# Tuning a nanobody against a DUF167 domain-containing protein

Target, a DUF167 domain-containing protein: MSLDVLVKPGSKHPGLSEEDGMLVLRVRERAIEGAANEACIRALAAAYGVAPSAVALVRGARARRKHFAIRVREKTKGRS

Starting nanobody (VHH): EVQLVESGGGLVQAGGSLRLSCVASGISISYDVLAWYRQPPGNERDWVATIVGGITLYADSVKGRFTVSRDNAKNTLYLQMNSLEPEDTATYYCWDRNYKIWGQGTLVTVSS

Backbone model:
């Protein structure tokens, strides 16, 4: 699955919020790349209950608007 | 084919409770970003609540009174509404942000 977030770096109050029909993700990290990207991955992984390795930054590595792909676990068949 | 269908609306007295359901068909909503909106009579559609993975977000006016949840096995989004007030009177809609589709709405009327 995938989603877009508007990232606001350098925040004292990290977390997800709904603003003007947009999903906003505030992170403590100040840069819009590097550490901020890692912080977003950790936050989205926690929100979906998946490992950080299941969250990939697809687009927007140097932008405030970032697009993530999240591998969710659908282990309901085949292995019973 | 692809649709969201709300149900559970009705007439309730102030202080009462209702649970709304939004059943999806033709798509899976298991991991989608889902929301509830409401449109009071003669007014614009207002945001109520959003669910993102395991995170729930609420408008200030409903915080502490409303709870959004999801049952993936039933492909259903819920809105539990407690301590209802006349100002909560509206048509309630579910919204799937990933597929950009609305349900048809369910009317909630709260009498004093």
């Amino acid at each position: 699955m995938s989603l877009d977030v508007l990232v606001k770096p350098g925040s004292k109050h990290p977390g997800l919020s709904e603003e003007d029909g947009m999903l906003v993700l505030r992170v403590r990290e100040r840069a819009i790349e590097g550490a901020a990207n890692e912080a977003c991955i950790r936050a989205l992984a926690a929100a979906y209950g998946v490992a950080p390795s299941a969250v990939a930054l697809v687009r927007g590595a140097r932008a405030r608007r970032k697009h993530f792909a999240i591998r969710v676990r659908e282990k309901t068949k085949g292995r019973s | 084919e692809v649709q969201l269908v709300e149900s559970g609306g009705g007439l309730v007295q102030a202080g009462g409770s209702l649970r709304l359901s939004c059943v999806a068909s033709g798509i899976s909503i298991s991991y989608d970003v889902l929301a509830w909106y409401r449109q009071p009579p003669g007014n614009e559609r207002d945001w109520v609540a959003t669910i993102v993975g395991g995170i729930t977000l609420y408008a200030d006016s409903v915080k502490g009174r409303f709870t959004v949840s999801r049952d993936n096995a039933k492909n259903t989004l819920y809105l539990q509404m407690n301590s209802l007030e006349p100002e909560d009177t509206a048509t309630y809609y579910c919204w799937d942000r990933n597929y950009k589709i609305w349900g048809q709405g369910t009317l909630v009327t709260v009498s004093s």

Numbering runs sequentially along each chain, with no antibody scheme. The site combines the target's strand residues (M1, S2, L3, L16, S17, E18, L23), helix residues A47 and Y48, and a loop around V72. The nanobody's CDR1 reaches M1, L3, Y48 and that loop, while CDR2 covers L16, L23 and the helix. Nanobody residues W47, T50 and R97 gather around the target's E18.

Structures and outcomes alike come from computation, with no lab measurement behind them. Every swap is made in the nanobody and compared with the current lead, initially the starting sequence.

## Design 1: S28N

S28 sits in CDR1 and has no lasting contact with the target. The swap is predicted to be harmless, with no real gain, so the lead stays. Asparagine makes no steady contact either, which probably explains why one small polar residue serves as well as another.

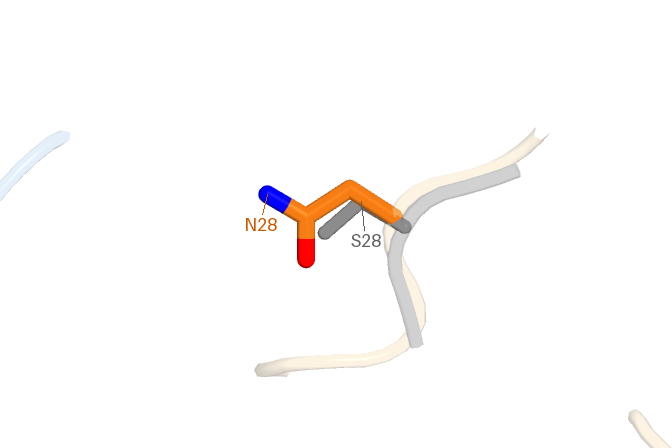
S28N, with no target residue near enough to draw; close-ups show old side chains in gray, new ones in orange and target residues in blue. In every panel, a dashed line is a polar contact in that particular model; the discussion ignores those that don't recur across predictions.

## Design 2: Y31F + G53S

Y31 in CDR1 rests against the target's M1, Y48 and V72, and hydrogen-bonds to Y48 through its own backbone and to the backbone of R73. G53 in CDR2 grazes the target's A47 and Y48.

The pair ranks far worse, and no reliable binding mode emerges. Serine may crowd the helix, or the lost hydroxyl may matter, but the two effects can't be separated.

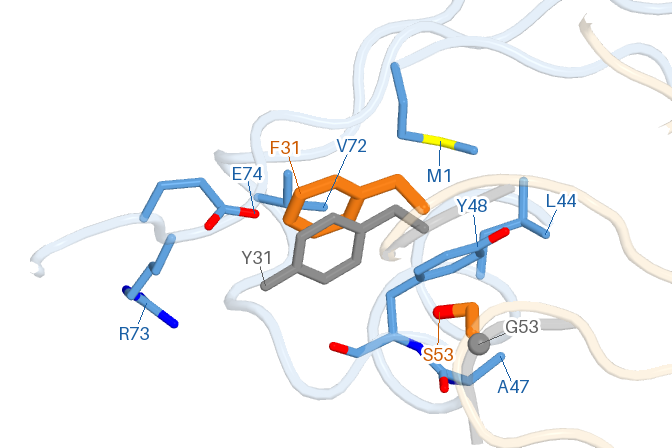
Y31F + G53S overlaid on the earlier pose, with target M1, A47, Y48, V72 and R73.

## Design 3: G53L + I55G

Both are CDR2 positions: G53 skims the target's helix, and I55 lies against target L16 and A47. The modelled interface deteriorates sharply, leaving the nanobody's placement uncertain. Adding bulk beside the helix could hurt, and so could removing a hydrophobic contact.

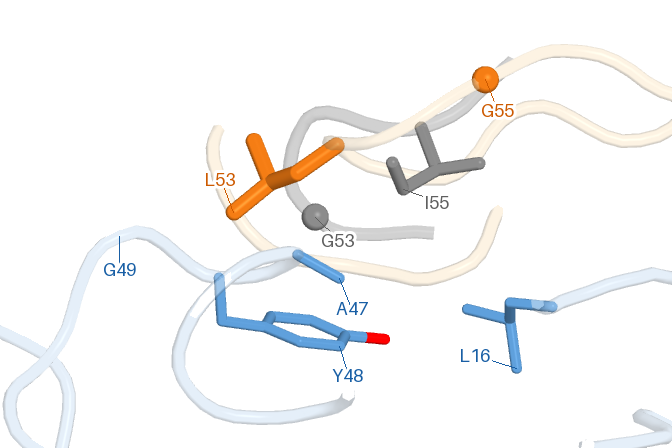
G53L + I55G with target L16, A47, Y48 and G49.

## Design 4: R97N

R97 in CDR3 forms a salt bridge with the target's E18. On its own, this swap is predicted to be very harmful, and no trustworthy pose remains. Asparagine is shorter and uncharged, so it likely can't replace arginine as the glutamate's partner.

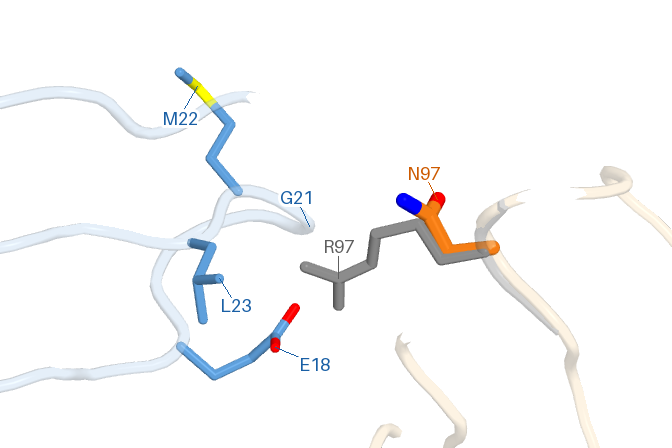
R97N overlaid on the earlier pose, with target E18, G21, M22 and L23.

## Design 5: Y31R

Here the ring that lies against target M1, Y48 and V72 becomes a flexible, positively charged chain. The design ranks far lower and has no dependable pose. That patch is largely hydrophobic, so it is probably a poor home for a charge.

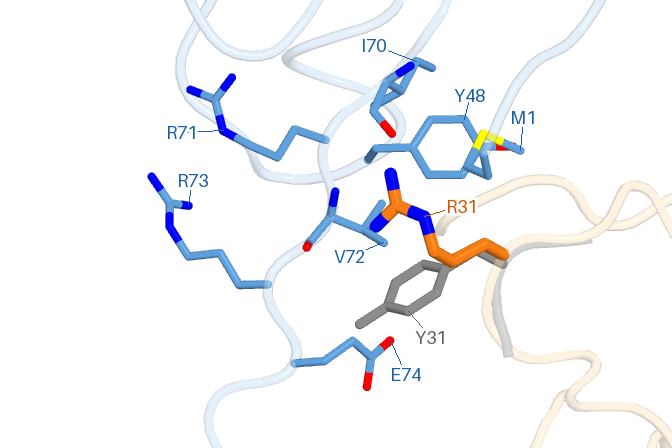
Y31R overlaid on the earlier pose, with target M1, Y48, V72, R73 and E74.

## Design 6: G53F + L57W

G53 lightly touches the target's helix, while L57, further along CDR2, sits against target L16 and S17. This is expected to be a much weaker binder, with no well-defined complex. Either large ring might overfill its space.

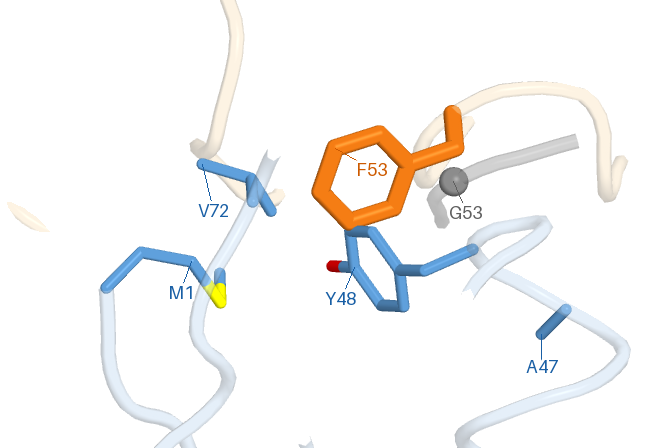
G53F overlaid on the earlier pose, with target M1, A47, Y48 and V72.

## Design 7: G54Y

G54 in CDR2 makes a backbone-to-backbone hydrogen bond with the target's A47. The modelled interface improves, and G54Y becomes the current lead.

Y54 keeps that bond and adds packing against target Y48 and G49. A backbone bond needs no particular side chain, so the likely gain is a ring covering the end of the helix where glycine offered nothing.

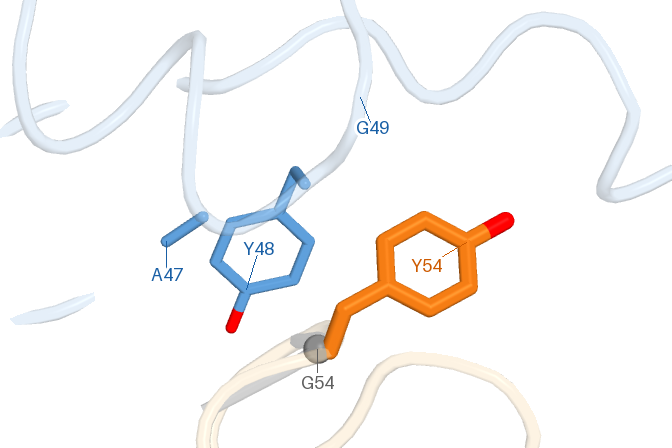
G54Y with target A47, Y48 and G49.

## Design 8: G53L + R97W

G53 still brushes target A47 and Y48, and R97 still pairs with target E18. The combination ranks far worse than the new lead and yields no credible pose. Tryptophan can't make a salt bridge, though leucine beside the helix may contribute too.

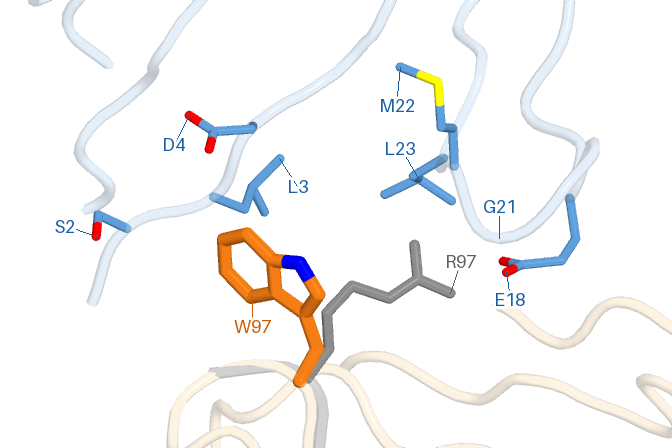
R97W overlaid on the earlier pose, with target L3, E18, M22 and L23.

## Design 9: L57I + R97S

L57 contacts the target's L16 and S17, and R97 supplies the countercharge for its E18. The design ranks lower, so the lead is unchanged.

I57 keeps both contacts, but S97 makes no steady ones, and nanobody I55 loses target L16. The framework's Y37 now packs against target E18 and hydrogen-bonds to it and to the G21 backbone. A pose can therefore survive without the salt bridge, but these substitutes seem to compensate only partly.

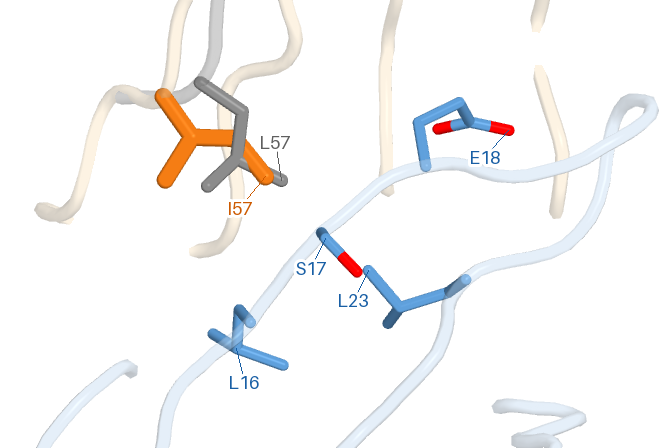
L57I with target L16, S17, E18 and L23.

## Design 10: Y31V + G53M

In the current lead, Y31 lies against target Y48 and V72 and keeps its backbone bond to Y48, with G53 just touching the helix. The pair is predicted to be very harmful, and the docking becomes unreliable. Valine may cover too little of the patch, or methionine may not fit.

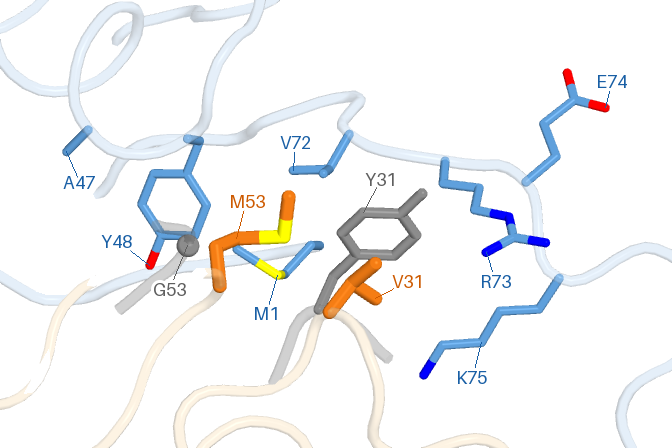
Y31V + G53M with target M1, A47, Y48 and V72.

## Design 11: Y99F

Y99 in CDR3 has no persistent target contact. The design ranks about the same, and the swap isn't kept. F99 makes no steady contact either, suggesting that the hydroxyl does little for this interface.

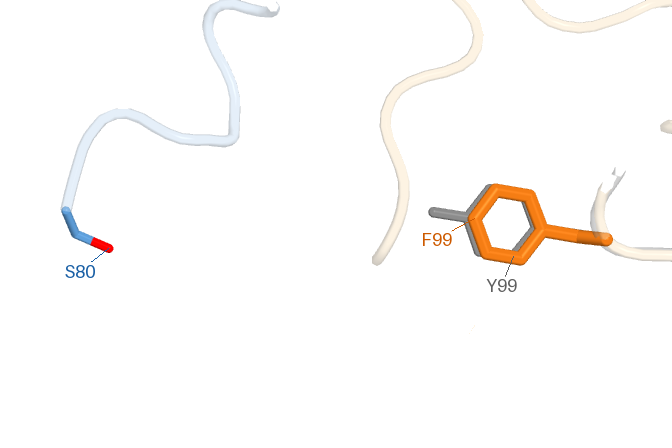
Y99F with target S80.

## Design 12: V52Y

V52 in CDR2 nestles among the target's L16, L23 and Y48. The modelled interface deteriorates badly, and no convincing pose is found. Valine already meets hydrophobic neighbors on several sides, so tyrosine is probably too large for the space.

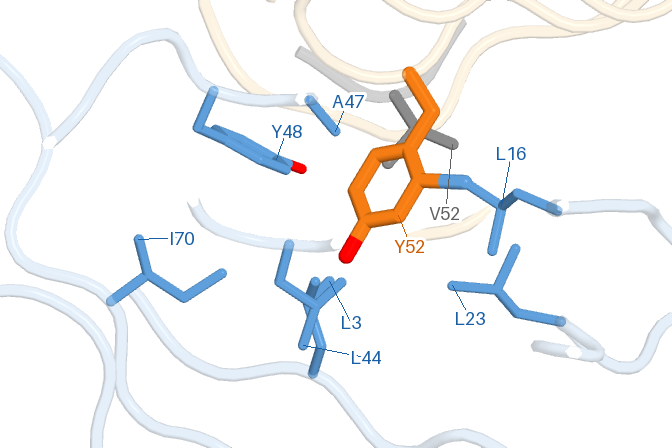
V52Y with target L3, L16, L23 and Y48.

## Design 13: S28N + T56P

Neither S28 in CDR1 nor T56 in CDR2 makes steady contact with the target. The design ranks better, and both swaps join G54Y in the current lead.

The new side chains make no steady contact either. Instead, the nanobody's G53 backbone gains a hydrogen bond to target Y48, while Y54 loses target G49 and I55 loses target L16. Proline restricts the backbone and may settle CDR2 into a favorable shape. S28N alone was neutral earlier, which points toward T56P, but the proline wasn't tested by itself.

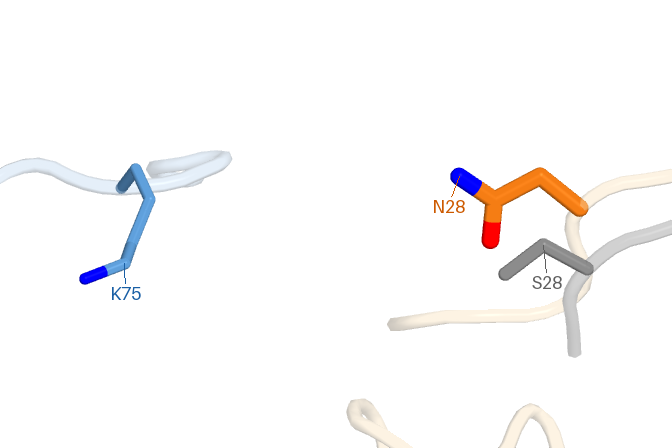
S28N with target K75.

## Design 14: Y31K + L57Y

Y31 covers target Y48 and V72, and L57 covers target L16 and S17. Expect a much weaker binder by this prediction, which gives no secure pose. Lysine may suit the hydrophobic patch as poorly as arginine seemed to, although the larger residue at 57 is also a suspect.

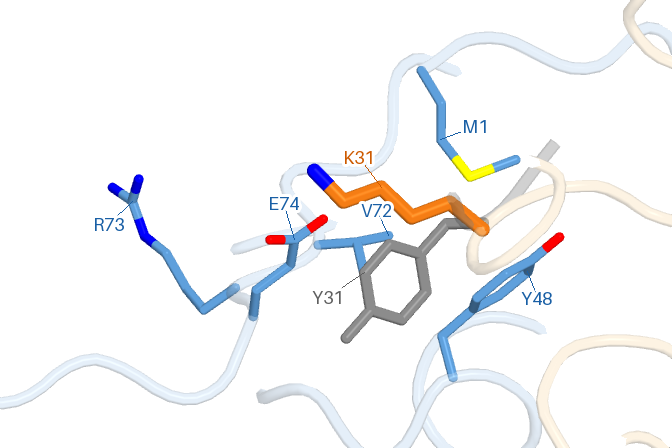
Y31K with target M1, Y48, V72 and R73.

## Design 15: D32W

D32 in CDR1 makes only glancing contact with the target's M1. The swap ranks far lower.

W32 finds no steady partner, and the bond from the nanobody's G53 backbone to target Y48 disappears. The bulky ring may disturb the neighboring loops, but the contacts don't fully explain so large a drop.

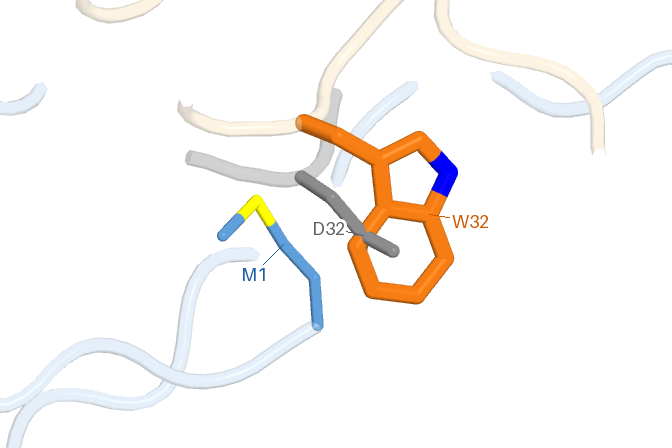
D32W with target M1.

## Design 16: Y31F + L57Q

The old residues are again Y31, against target Y48 and V72, and L57, against target L16 and S17. Together the swaps are predicted to be very harmful, leaving no reliable complex. Polar glutamine may be a poor partner for L16. Phenylalanine keeps a ring, but it has appeared only alongside other swaps, so its own effect is unknown.

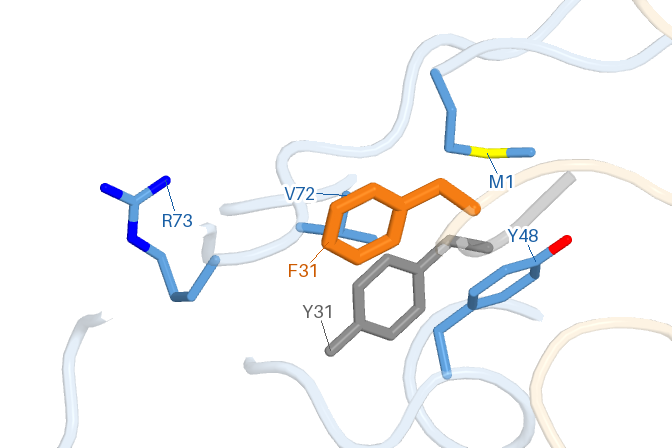
Y31F overlaid on the earlier pose, with target M1, Y48, V72 and R73.

## Design 17: Y31W + Y99A

Y31 packs against target Y48 and V72 and bonds to Y48 through its backbone, whereas Y99 has no steady partner. This is expected to be a stronger binder, and both swaps enter the current lead.

W31 keeps the packing but loses the backbone bond, and A99 makes no steady contact. The broader ring plausibly covers the hydrophobic patch better, and the tyrosine hydroxyl is evidently dispensable here. An indirect benefit from Y99A can't be excluded.

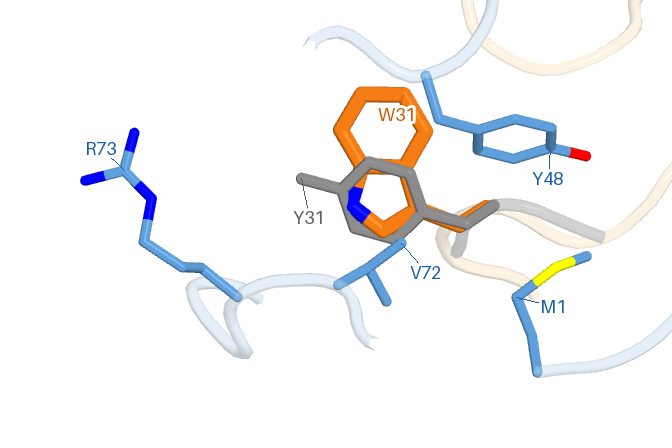
Y31W with target M1, Y48, V72 and R73.

## Design 18: V52I + R97S

V52 sits among target L16, L23 and Y48. R97 pairs with target E18 and, in this lead, also leans on L23. The modelled interface deteriorates severely.

I52 retains valine's partners, but S97 holds neither of arginine's. Losing R97 is the likelier cause, given design 4, though isoleucine's extra carbon could also strain a snug site.

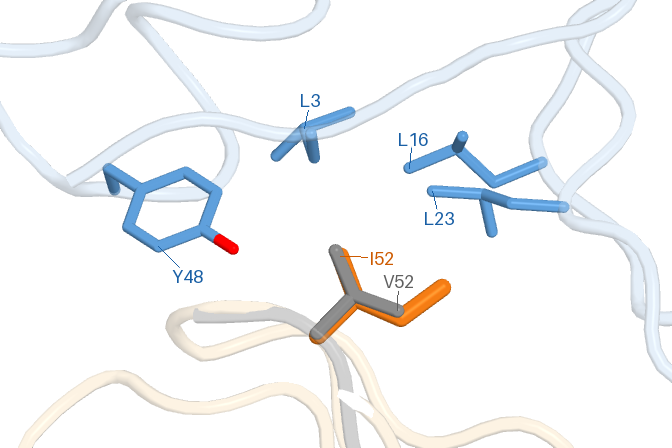
V52I with target L3, L16, L23 and Y48.

## Design 19: W31L + Y54L

W31 rests on target Y48 and V72, while Y54 packs against Y48 and makes the backbone bond to A47. The pair ranks worse and isn't kept.

L31 touches target M1 and V72 and regains the backbone bond to Y48. L54 keeps the A47 bond and packs against A47. Neither leucine packs against Y48, suggesting that aromatic coverage of it matters, though the loss can't be assigned to one position.

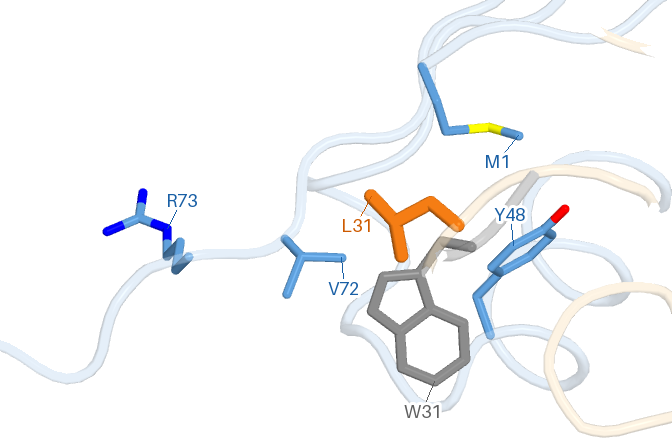
W31L with target M1, Y48, V72 and R73.

## What this target wants

The best overall is design 17, carrying S28N + Y31W + G54Y + T56P + Y99A. It ranks far higher than the start, and its interface is predicted with confidence.

Final nanobody: EVQLVESGGGLVQAGGSLRLSCVASGINISWDVLAWYRQPPGNERDWVATIVGYIPLYADSVKGRFTVSRDNAKNTLYLQMNSLEPEDTATYYCWDRNAKIWGQGTLVTVSS

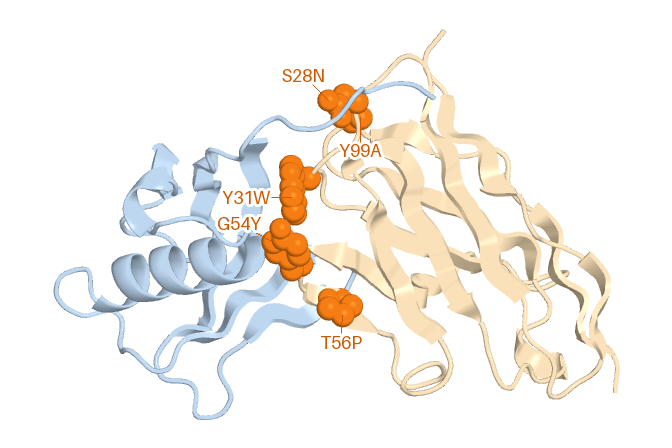
The final complex, target in pale blue and nanobody in pale orange, with side chains that differ from the start as orange spheres.

The predictions favor aromatic coverage of the target's Y48, with tryptophan at nanobody position 31 and tyrosine at 54. Only G54Y improved the design as a single swap. Beside these rings, the backbones of G53 and Y54 hydrogen-bond to target Y48 and A47, perhaps helped by P56.

Over the target's L3, L16, L23 and A47, the favored design uses modest aliphatic side chains: V33, V52, I55 and L57. For target E18, the predictions favor arginine at 97, accompanied by a hydrogen bond from T50 and packing from W47. Nanobody N98 adds a bond to the target's S2 backbone.

They disfavor a positive charge at 31, a large ring at 32 or 52, and any tested replacement of R97. Keeping glycine at 53 also looks prudent: every design that replaced it ranked far worse, although each carried a second swap.